# Fitting a nanobody to a DUF4382 domain

A glutamate on one strand of the target offers its backbone for hydrogen bonding, with leucines and prolines close by. The target is a DUF4382 domain-containing protein from Myxococcota, possibly just one domain of it, and the binder is a 121-residue nanobody. All structures here are modelled, so every effect on binding is a prediction, not a measurement.

Target sequence: MRVFPRPLAAALAGTIGLLAVGCEEGDPASVRLNVVFPSTALAIASEEVRFIVYDDPEPGACQRIYLKRITNQTNLPPVVLESRLVPMCDLALGRGSPLELPLGKYSILAVALRGKEDLLVGCSDVALSSEGGDVFVNLALPGATPVPPLSNCLSLTEACTNPDACR

Starting nanobody: QVQLVESGGGLVQAGGSLRLSCAASGFIVRPALSRWYRQAPGKEREWVAAISSGDGYTYYADSVKGRFTISRDNAKNTVYLQMNSLKPEDTAVYYCNVLRQISLNVAKAYWGQGTQVTVSA

Modelled complex:
Amino acid sequence: MRVFPRPLAAALAGTIGLLAVGCEEGDPASVRLNVVFPSTALAIASEEVRFIVYDDPEPGACQRIYLKRITNQTNLPPVVLESRLVPMCDLALGRGSPLELPLGKYSILAVALRGKEDLLVGCSDVALSSEGGDVFVNLALPGATPVPPLSNCLSLTEACTNPDACR
Amino acid sequence: QVQLVESGGGLVQAGGSLRLSCAASGFIVRPALSRWYRQAPGKEREWVAAISSGDGYTYYADSVKGRFTISRDNAKNTVYLQMNSLKPEDTAVYYCNVLRQISLNVAKAYWGQGTQVTVSA
Repeated sequence: MRVFPRPLAAALAGTIGLLAVGCEEGDPASVRLNVVFPSTALAIASEEVRFIVYDDPEPGACQRIYLKRITNQTNLPPVVLESRLVPMCDLALGRGSPLELPLGKYSILAVALRGKEDLLVGCSDVALSSEGGDVFVNLALPGATPVPPLSNCLSLTEACTNPDACR
Repeated sequence: QVQLVESGGGLVQAGGSLRLSCAASGFIVRPALSRWYRQAPGKEREWVAAISSGDGYTYYADSVKGRFTISRDNAKNTVYLQMNSLKPEDTAVYYCNVLRQISLNVAKAYWGQGTQVTVSA
């Protein structure tokens, strides 16, 4: 039983529908999800990040997903995967959020949280190939901006390796 | 072992209908995202329709909205694509696809081998 949609092999095959020929698991892309915080202060105000991977193959998908999310619409595309809550400091220290996803096109929404509140939101449309790699989602405030508290830390690395000094 | 077996393809005149089936074994389809794709000769494979895990919301490509319906029969562990008002541009090999989140950081896709649909003018 064979599944043809592997980009290195199956995209070339083409074609013949035979009765009762099954599927196989393909090689997933190994990716590492990262975020770009708009400022050190907003990163420190964030506690955790959640990633949501959507299966939306149409052009401009992130623009629609972002808008639907911030206007609380219920007609979002199908979810492929929802990550654990990732501590902000794992991302700031370069650890990323590793995922294994089938090859294809995705929209990756990142939500930075403080407590139960969404603080920052971003979305990135990606096409995953067999090489994998890093994906960066730029986070932004979704609308009018509360000013976060000032911090004594000058960098995310300092905030995450010496948090008592930043308080 | 996971298997997806498509059936129901064939030759049909424009304006006609076909119903494709995708029978799954080795896993339960209800908690997975089920999709149909198609690939015409010389073209990239394109997404056609999806039915979400659990709640069964349905999603369609613009080119097929109002003509095609995806559904799922959980008792038979089978996903269907009802294709109405068929056009020659619907001619393609149709693939069933199932995508499962198998852990907090891993999703896997499974593909059937495809079934040919040919729509004559």

Numbering runs sequentially along each chain rather than following an antibody scheme. The nanobody's CDR3 loop lies along target Glu100 and reaches target Glu25, while its CDR1 and CDR2 loops meet target Pro78. Every swap is in the nanobody, and each mutant is built from and compared with the template, the best design so far.

## Mutant 1

Does p.Leu33Tyr/p.Lys108Thr/p.Tyr110Asn favour binding or disfavour it?

It is predicted to disfavour it. In the template, CDR1 Leu33 rests on target Pro78, while CDR3 Lys108 and Tyr110 lie against target Glu25, the lysine forming a salt bridge. The mutant has no reliable docked structure. Losing the positive charge may matter, but the three swaps cannot be separated.

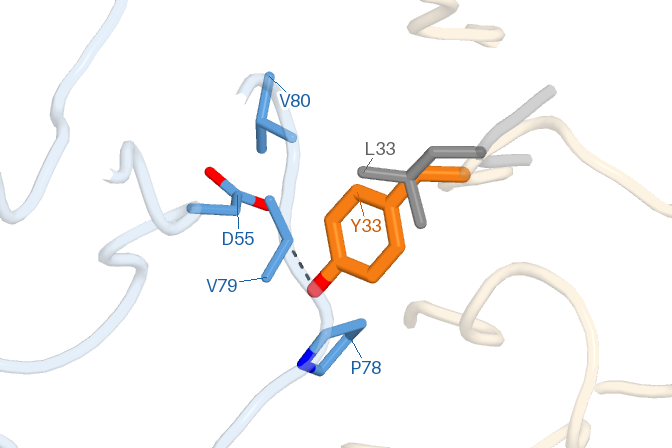
The p.Leu33Tyr swap near target Pro78 and Val80, with the old side chain gray, the new one orange and target residues blue. Only one of the repeated predictions is pictured each time, with dashes for its possible hydrogen bonds; a bond that most other predictions lack is treated as absent in the text.

## Mutant 2

True or false: would p.Leu33Phe outperform the template in binding the target?

False, it is expected to underperform. Leu33's contact with target Pro78 gives way to an uncertain binding arrangement. Phenylalanine is also hydrophobic, so its larger, rigid ring is the likely difficulty.

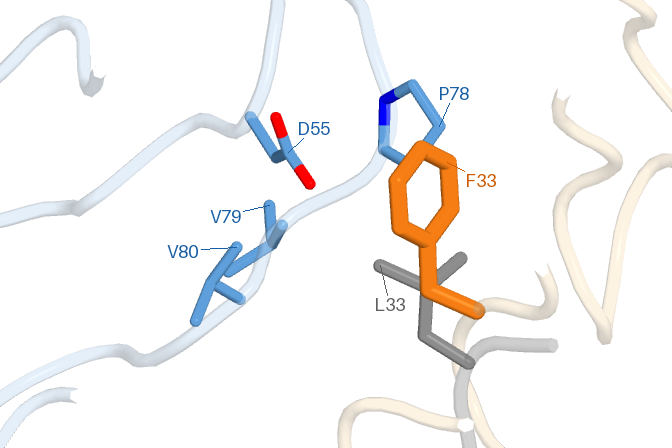
The p.Leu33Phe swap near target Asp55 and Pro78.

## Mutant 3

Relative to the template, is p.Asn105Ser a tighter or a looser binder?

Tighter, by prediction. In CDR3, serine gives up asparagine's hydrogen bond to the target Pro98 backbone and its packing on target Leu99, but keeps the backbone bond to target Glu100. Binder Trp111 leaves target Pro5 and bonds to the target Glu24 backbone, while binder Leu4 meets target Cys23. The smaller side chain may let the nanobody settle differently. This mutant becomes the template.

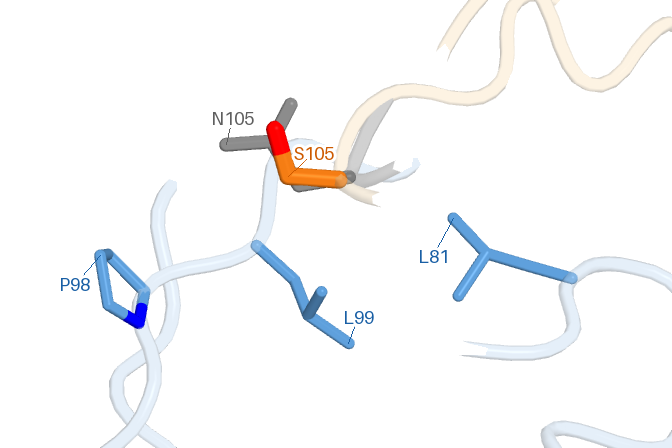
The p.Asn105Ser swap beside target Pro98 and Leu99.

## Mutant 4

Does p.Tyr59Leu hurt or help binding?

It hurts, in the model. CDR2 Tyr59 hydrogen-bonds to the target Leu76 backbone and covers target Pro77 and Pro78. Leucine does neither, touching target Asp56 instead. Binder Tyr57 picks up target Asn75 and Pro77, apparently too little compensation, and the nanobody loses contacts with target Cys23 and Glu25.

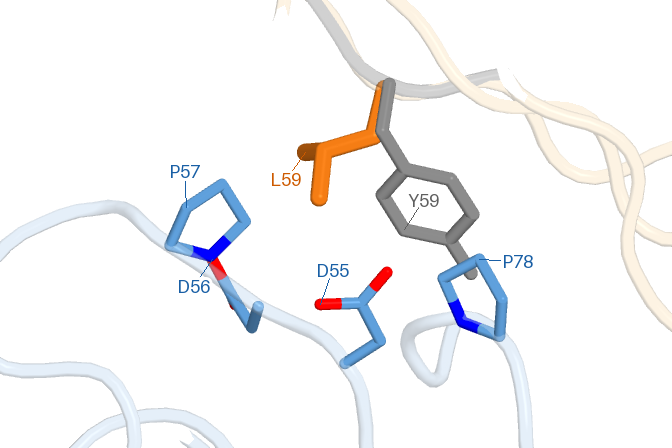
The p.Tyr59Leu swap near target Asp56 and Pro78, with the old binder laid onto the new pose.

## Mutant 5

Is p.Ser105Pro favourable or unfavourable for binding?

It is predicted to be strongly unfavourable. Ser105 pairs its backbone with that of target Glu100, whereas the mutant finds no dependable placement. Proline lacks a backbone NH and restricts the chain's shape, either of which could disrupt this pairing.

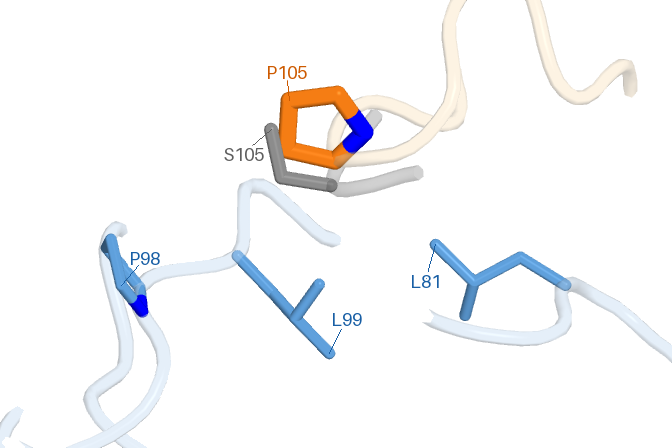
The p.Ser105Pro swap near target Pro98 and Leu99.

## Mutant 6

True or false: would p.Tyr59Phe/p.Leu99Val/p.Gln101His outperform the template?

False, its computed binding is far weaker. The swaps remove Tyr59's hydroxyl, shorten the CDR3 leucine that lies on target Val80 and Pro102, and replace the CDR3 glutamine that touches target Leu81 and bonds to the target Glu82 backbone. No convincing complex emerges, and any of the three could be responsible.

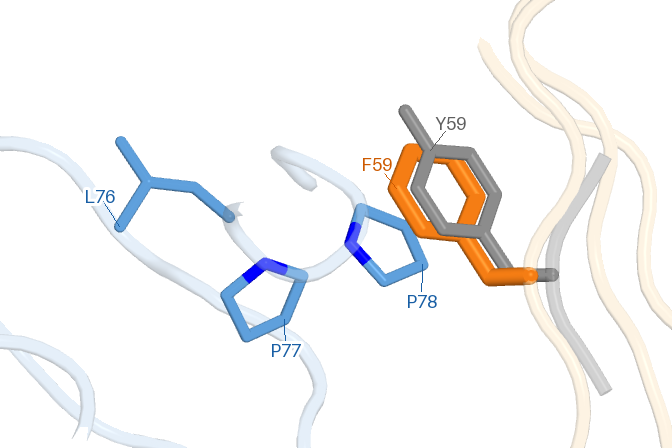
The p.Tyr59Phe swap beside target Leu76, Pro77 and Pro78.

## Mutant 7

Does p.Tyr59Phe/p.Ala107Glu/p.Lys108Tyr bind more tightly or more loosely than the template?

Much more loosely, the prediction says, and its docking is uncertain. CDR3 Ala107 pairs with the target Glu100 backbone, so glutamate would bring charge among the neighbouring hydrophobic side chains. Tyrosine cannot keep Lys108's salt bridge to target Glu25, and Tyr59 again loses its hydroxyl. No single cause is isolated.

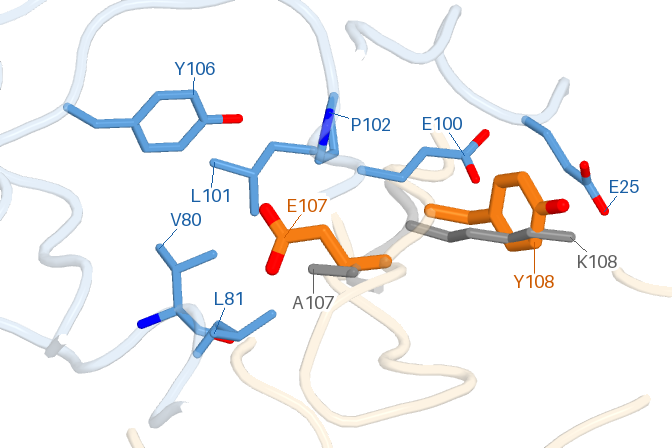
The p.Ala107Glu/p.Lys108Tyr swaps near target Glu25, Leu81 and Glu100, with the mutant laid onto the earlier design's pose.

## Mutant 8

Is binding hurt or helped by p.Ser103Arg?

It is badly hurt, by prediction. CDR3 Ser103 only grazes target Leu81, yet with arginine the model cannot place the nanobody reliably. So faint a contact does not explain the loss; the loop's own shape may be involved.

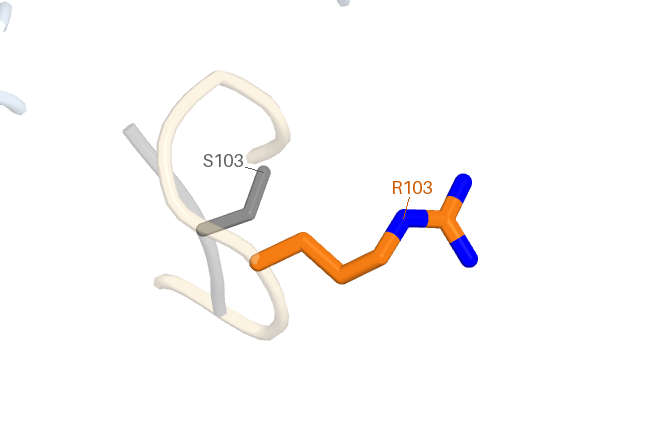
The p.Ser103Arg swap, with no target residue close enough to be drawn.

## Mutant 9

Does p.Gln101Pro/p.Ser105Thr/p.Val106Thr favour binding or disfavour it?

It strongly disfavours modelled binding. Both threonines keep their predecessors' contacts with target Glu100, and Thr105 adds target Leu99. Pro101, however, merely brushes target Val80 and Leu81 and loses the bond to target Glu82. Binder Ala107 gains target Leu81, while Ala109 loses a backbone bond to target Gly26. Proline is a reasonable suspect, but is not tested alone.

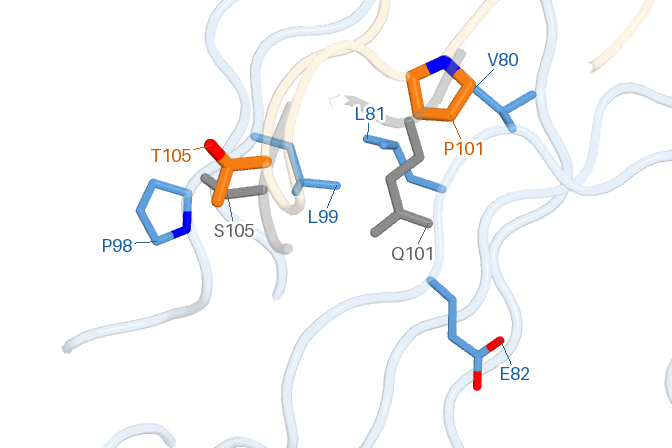
The p.Gln101Pro/p.Ser105Thr swaps near target Leu81, Glu82 and Leu99.

## Mutant 10

True or false: would p.Lys108Asp bind the target better than the template does?

False, it is expected to fall far behind. Lys108 forms a salt bridge with target Glu25, and the mutant yields no trustworthy pose. Reversing the charge probably turns attraction into repulsion beside this acidic loop.

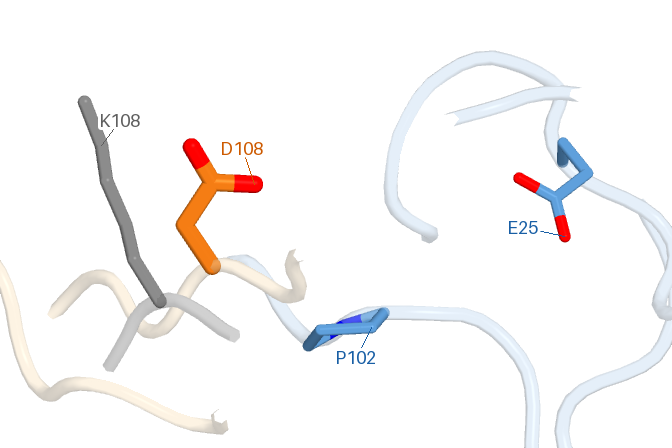
The p.Lys108Asp swap near target Glu25 and Pro102.

## Mutant 11

Relative to the template, is p.Leu104Phe tighter or looser?

Neither; predicted affinity is about the same. In CDR3, phenylalanine keeps leucine's contact with target Arg84 and adds target Ser83. Elsewhere, binder Arg35 and Tyr110 lose packing on target Asp55 and Glu25, while binder Asp62 escapes the like charge of target Glu58. These changes may cancel, and the template stays.

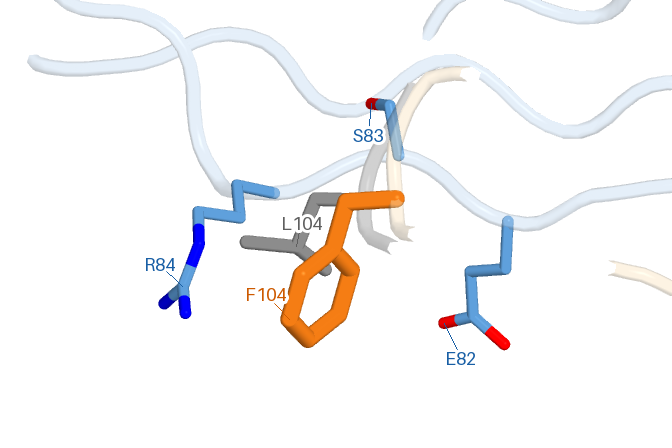
The p.Leu104Phe swap beside target Ser83 and Arg84.

## Mutant 12

Does p.Ala107Val hurt or help binding?

It helps, according to the model. Valine retains alanine's backbone bond with target Glu100 and adds packing against target Val80, Leu81, Leu101 and Pro102. Its branched side chain appears to fill a hydrophobic hollow that alanine leaves open, outweighing binder Arg35's lost packing on target Asp55. This mutant becomes the template.

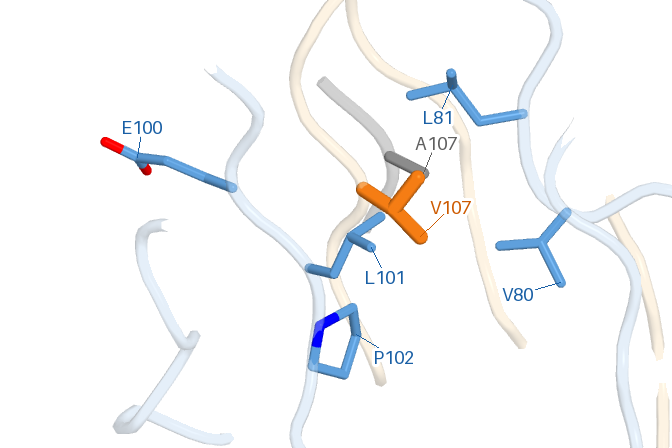
The p.Ala107Val swap among target Val80, Leu81, Leu101 and Pro102.

## Mutant 13

Is p.Leu33Met favourable or unfavourable for binding?

Strongly unfavourable, as computed. Methionine touches target Asp55 and Pro78 just as leucine does, and binder Ser52 gains a contact with that proline. The contacts do not account for the drop. Together with the phenylalanine result, it suggests that leucine's compact, branched shape matters.

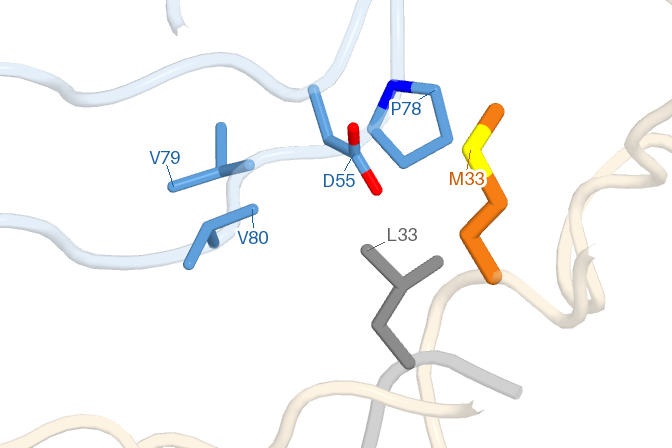
The p.Leu33Met swap near target Asp55 and Pro78.

## Mutant 14

True or false: would p.Ser105Asp outperform the template?

False, the two are predicted to roughly tie. Aspartate keeps the backbone bond to target Glu100, adds a salt bridge to target Arg84 and touches target Leu99. Binder Gln101 meanwhile loses its bond to target Glu82, perhaps offsetting the gain. Serine stays.

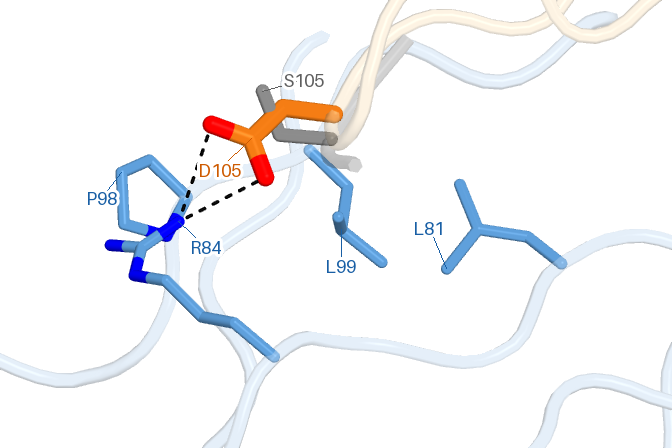
The p.Ser105Asp swap near target Arg84 and Leu99.

## Mutant 15

Does p.Tyr59Val bind more tightly or more loosely than the template?

Far more loosely, in the model. Valine loses tyrosine's hold on target Leu76, Pro77 and Pro78 and scarcely reaches target Asp55. The nanobody shifts, making new contacts with target Asn75, Pro78 and Val80 through other residues, but these apparently cannot replace the ring and its hydrogen bond.

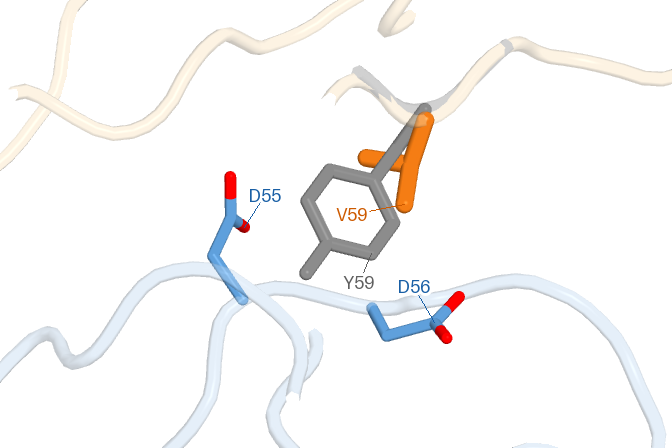
The p.Tyr59Val swap near target Asp55 and Asp56, with the old binder laid onto the new pose.

## Mutant 16

Is binding hurt or helped by p.Tyr59His?

Predicted binding is severely hurt. Histidine only skims target Asp56 and Pro78 and makes no bond to target Leu76. Binder Arg35 and Trp47 gain contacts with target Asp55 and Glu58, without rescuing it. A polar ring alone seems insufficient without tyrosine's reach.

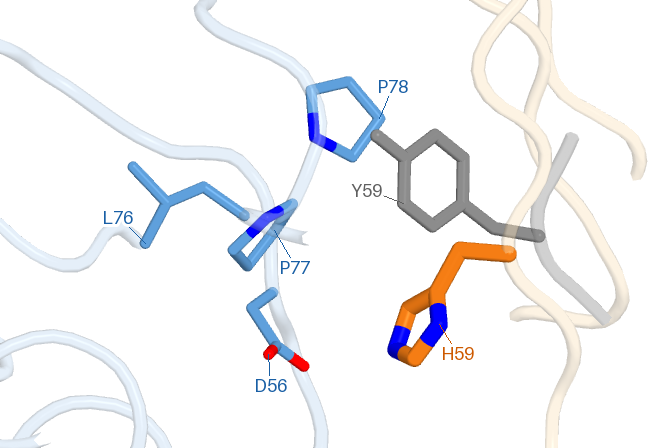
The p.Tyr59His swap near target Leu76, Pro77 and Pro78.

## Mutant 17

Does p.Gln101Tyr favour binding or disfavour it?

It is expected to disfavour it. Tyrosine trades glutamine's contacts with target Leu81 and Glu82 for a hydrogen bond to the target Val80 backbone. The nanobody moves: its Arg35 gains packing on target Asp55, but its Tyr59 loses the bond to target Leu76. The bulkier side chain may thus disturb a second anchor.

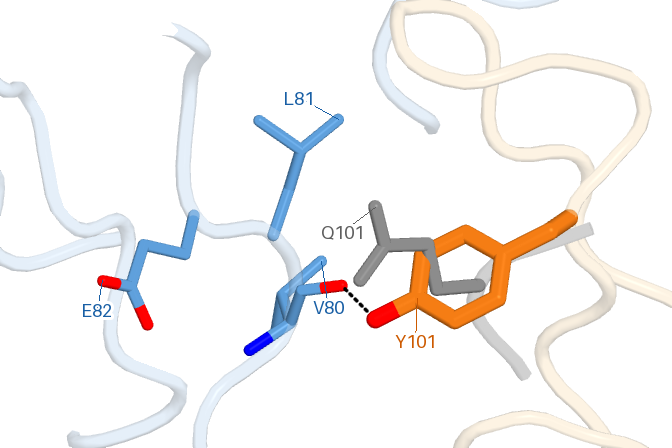
The p.Gln101Tyr swap beside target Val80, Leu81 and Glu82.

## Mutant 18

True or false: would p.Leu104Asp/p.Lys108Arg/p.Ala109Glu outperform the template?

True, it is predicted to bind better. In this template Lys108 only brushes target Pro102, and arginine restores the salt bridge to target Glu25. Asp104 stays against target Arg84, now with a complementary charge, and CDR3 Glu109 keeps alanine's contact with target Pro102. Better charge matching is plausible, though no swap can be credited alone. All three are kept.

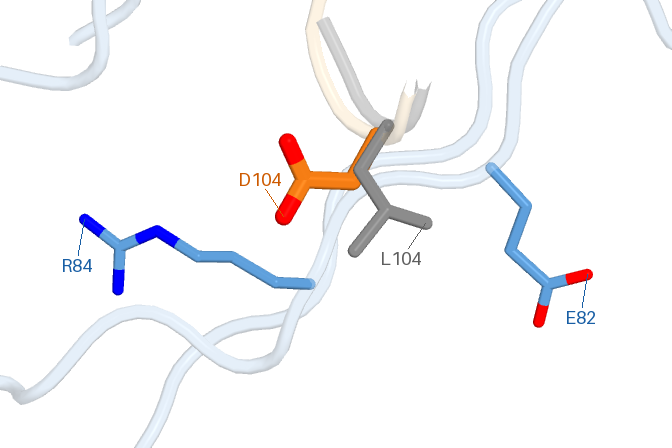
The p.Leu104Asp swap near target Glu82 and Arg84.

## What this target wants

The best design overall is mutant 18, carrying p.Leu104Asp/p.Asn105Ser/p.Ala107Val/p.Lys108Arg/p.Ala109Glu. Its interface is confidently modelled, and its predicted binding is far better than the starting nanobody's.

Final nanobody: QVQLVESGGGLVQAGGSLRLSCAASGFIVRPALSRWYRQAPGKEREWVAAISSGDGYTYYADSVKGRFTISRDNAKNTVYLQMNSLKPEDTAVYYCNVLRQISDSVVREYWGQGTQVTVSA

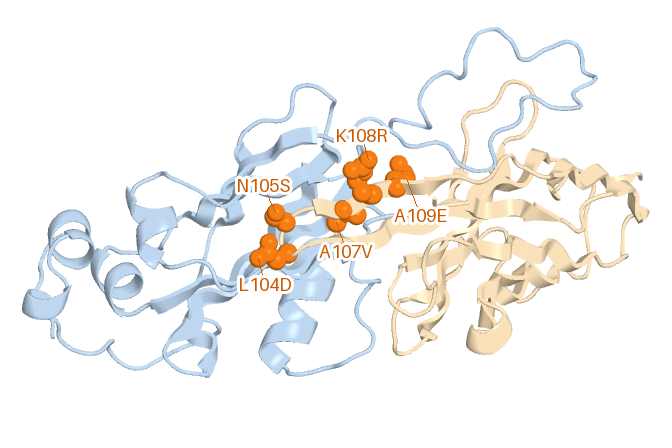
The final complex, with the target pale blue, the binder pale orange and side chains that differ from the start as orange spheres.

The predictions favour a CDR3 whose positions 105 and 107 pair with the backbone of target Glu100. Binder position 105 suits a small polar residue, serine or aspartate, while 107 suits valine, nestled among target Val80, Leu81, Leu101 and Pro102. They also favour a positive side chain at binder 108, facing target Glu25, and glutamine at binder 101, reaching target Glu82. Binder 104 is more tolerant, accepting leucine, phenylalanine or, alongside other swaps, aspartate.

Around target Pro78, the models prefer binder Leu33 and Tyr59 to every replacement tried, with binder Arg35 pairing with target Asp55 nearby. They argue against proline at binder 105, arginine at 103, aspartate at 108, tyrosine at 101, longer or bulkier residues at 33 and shorter ones at 59.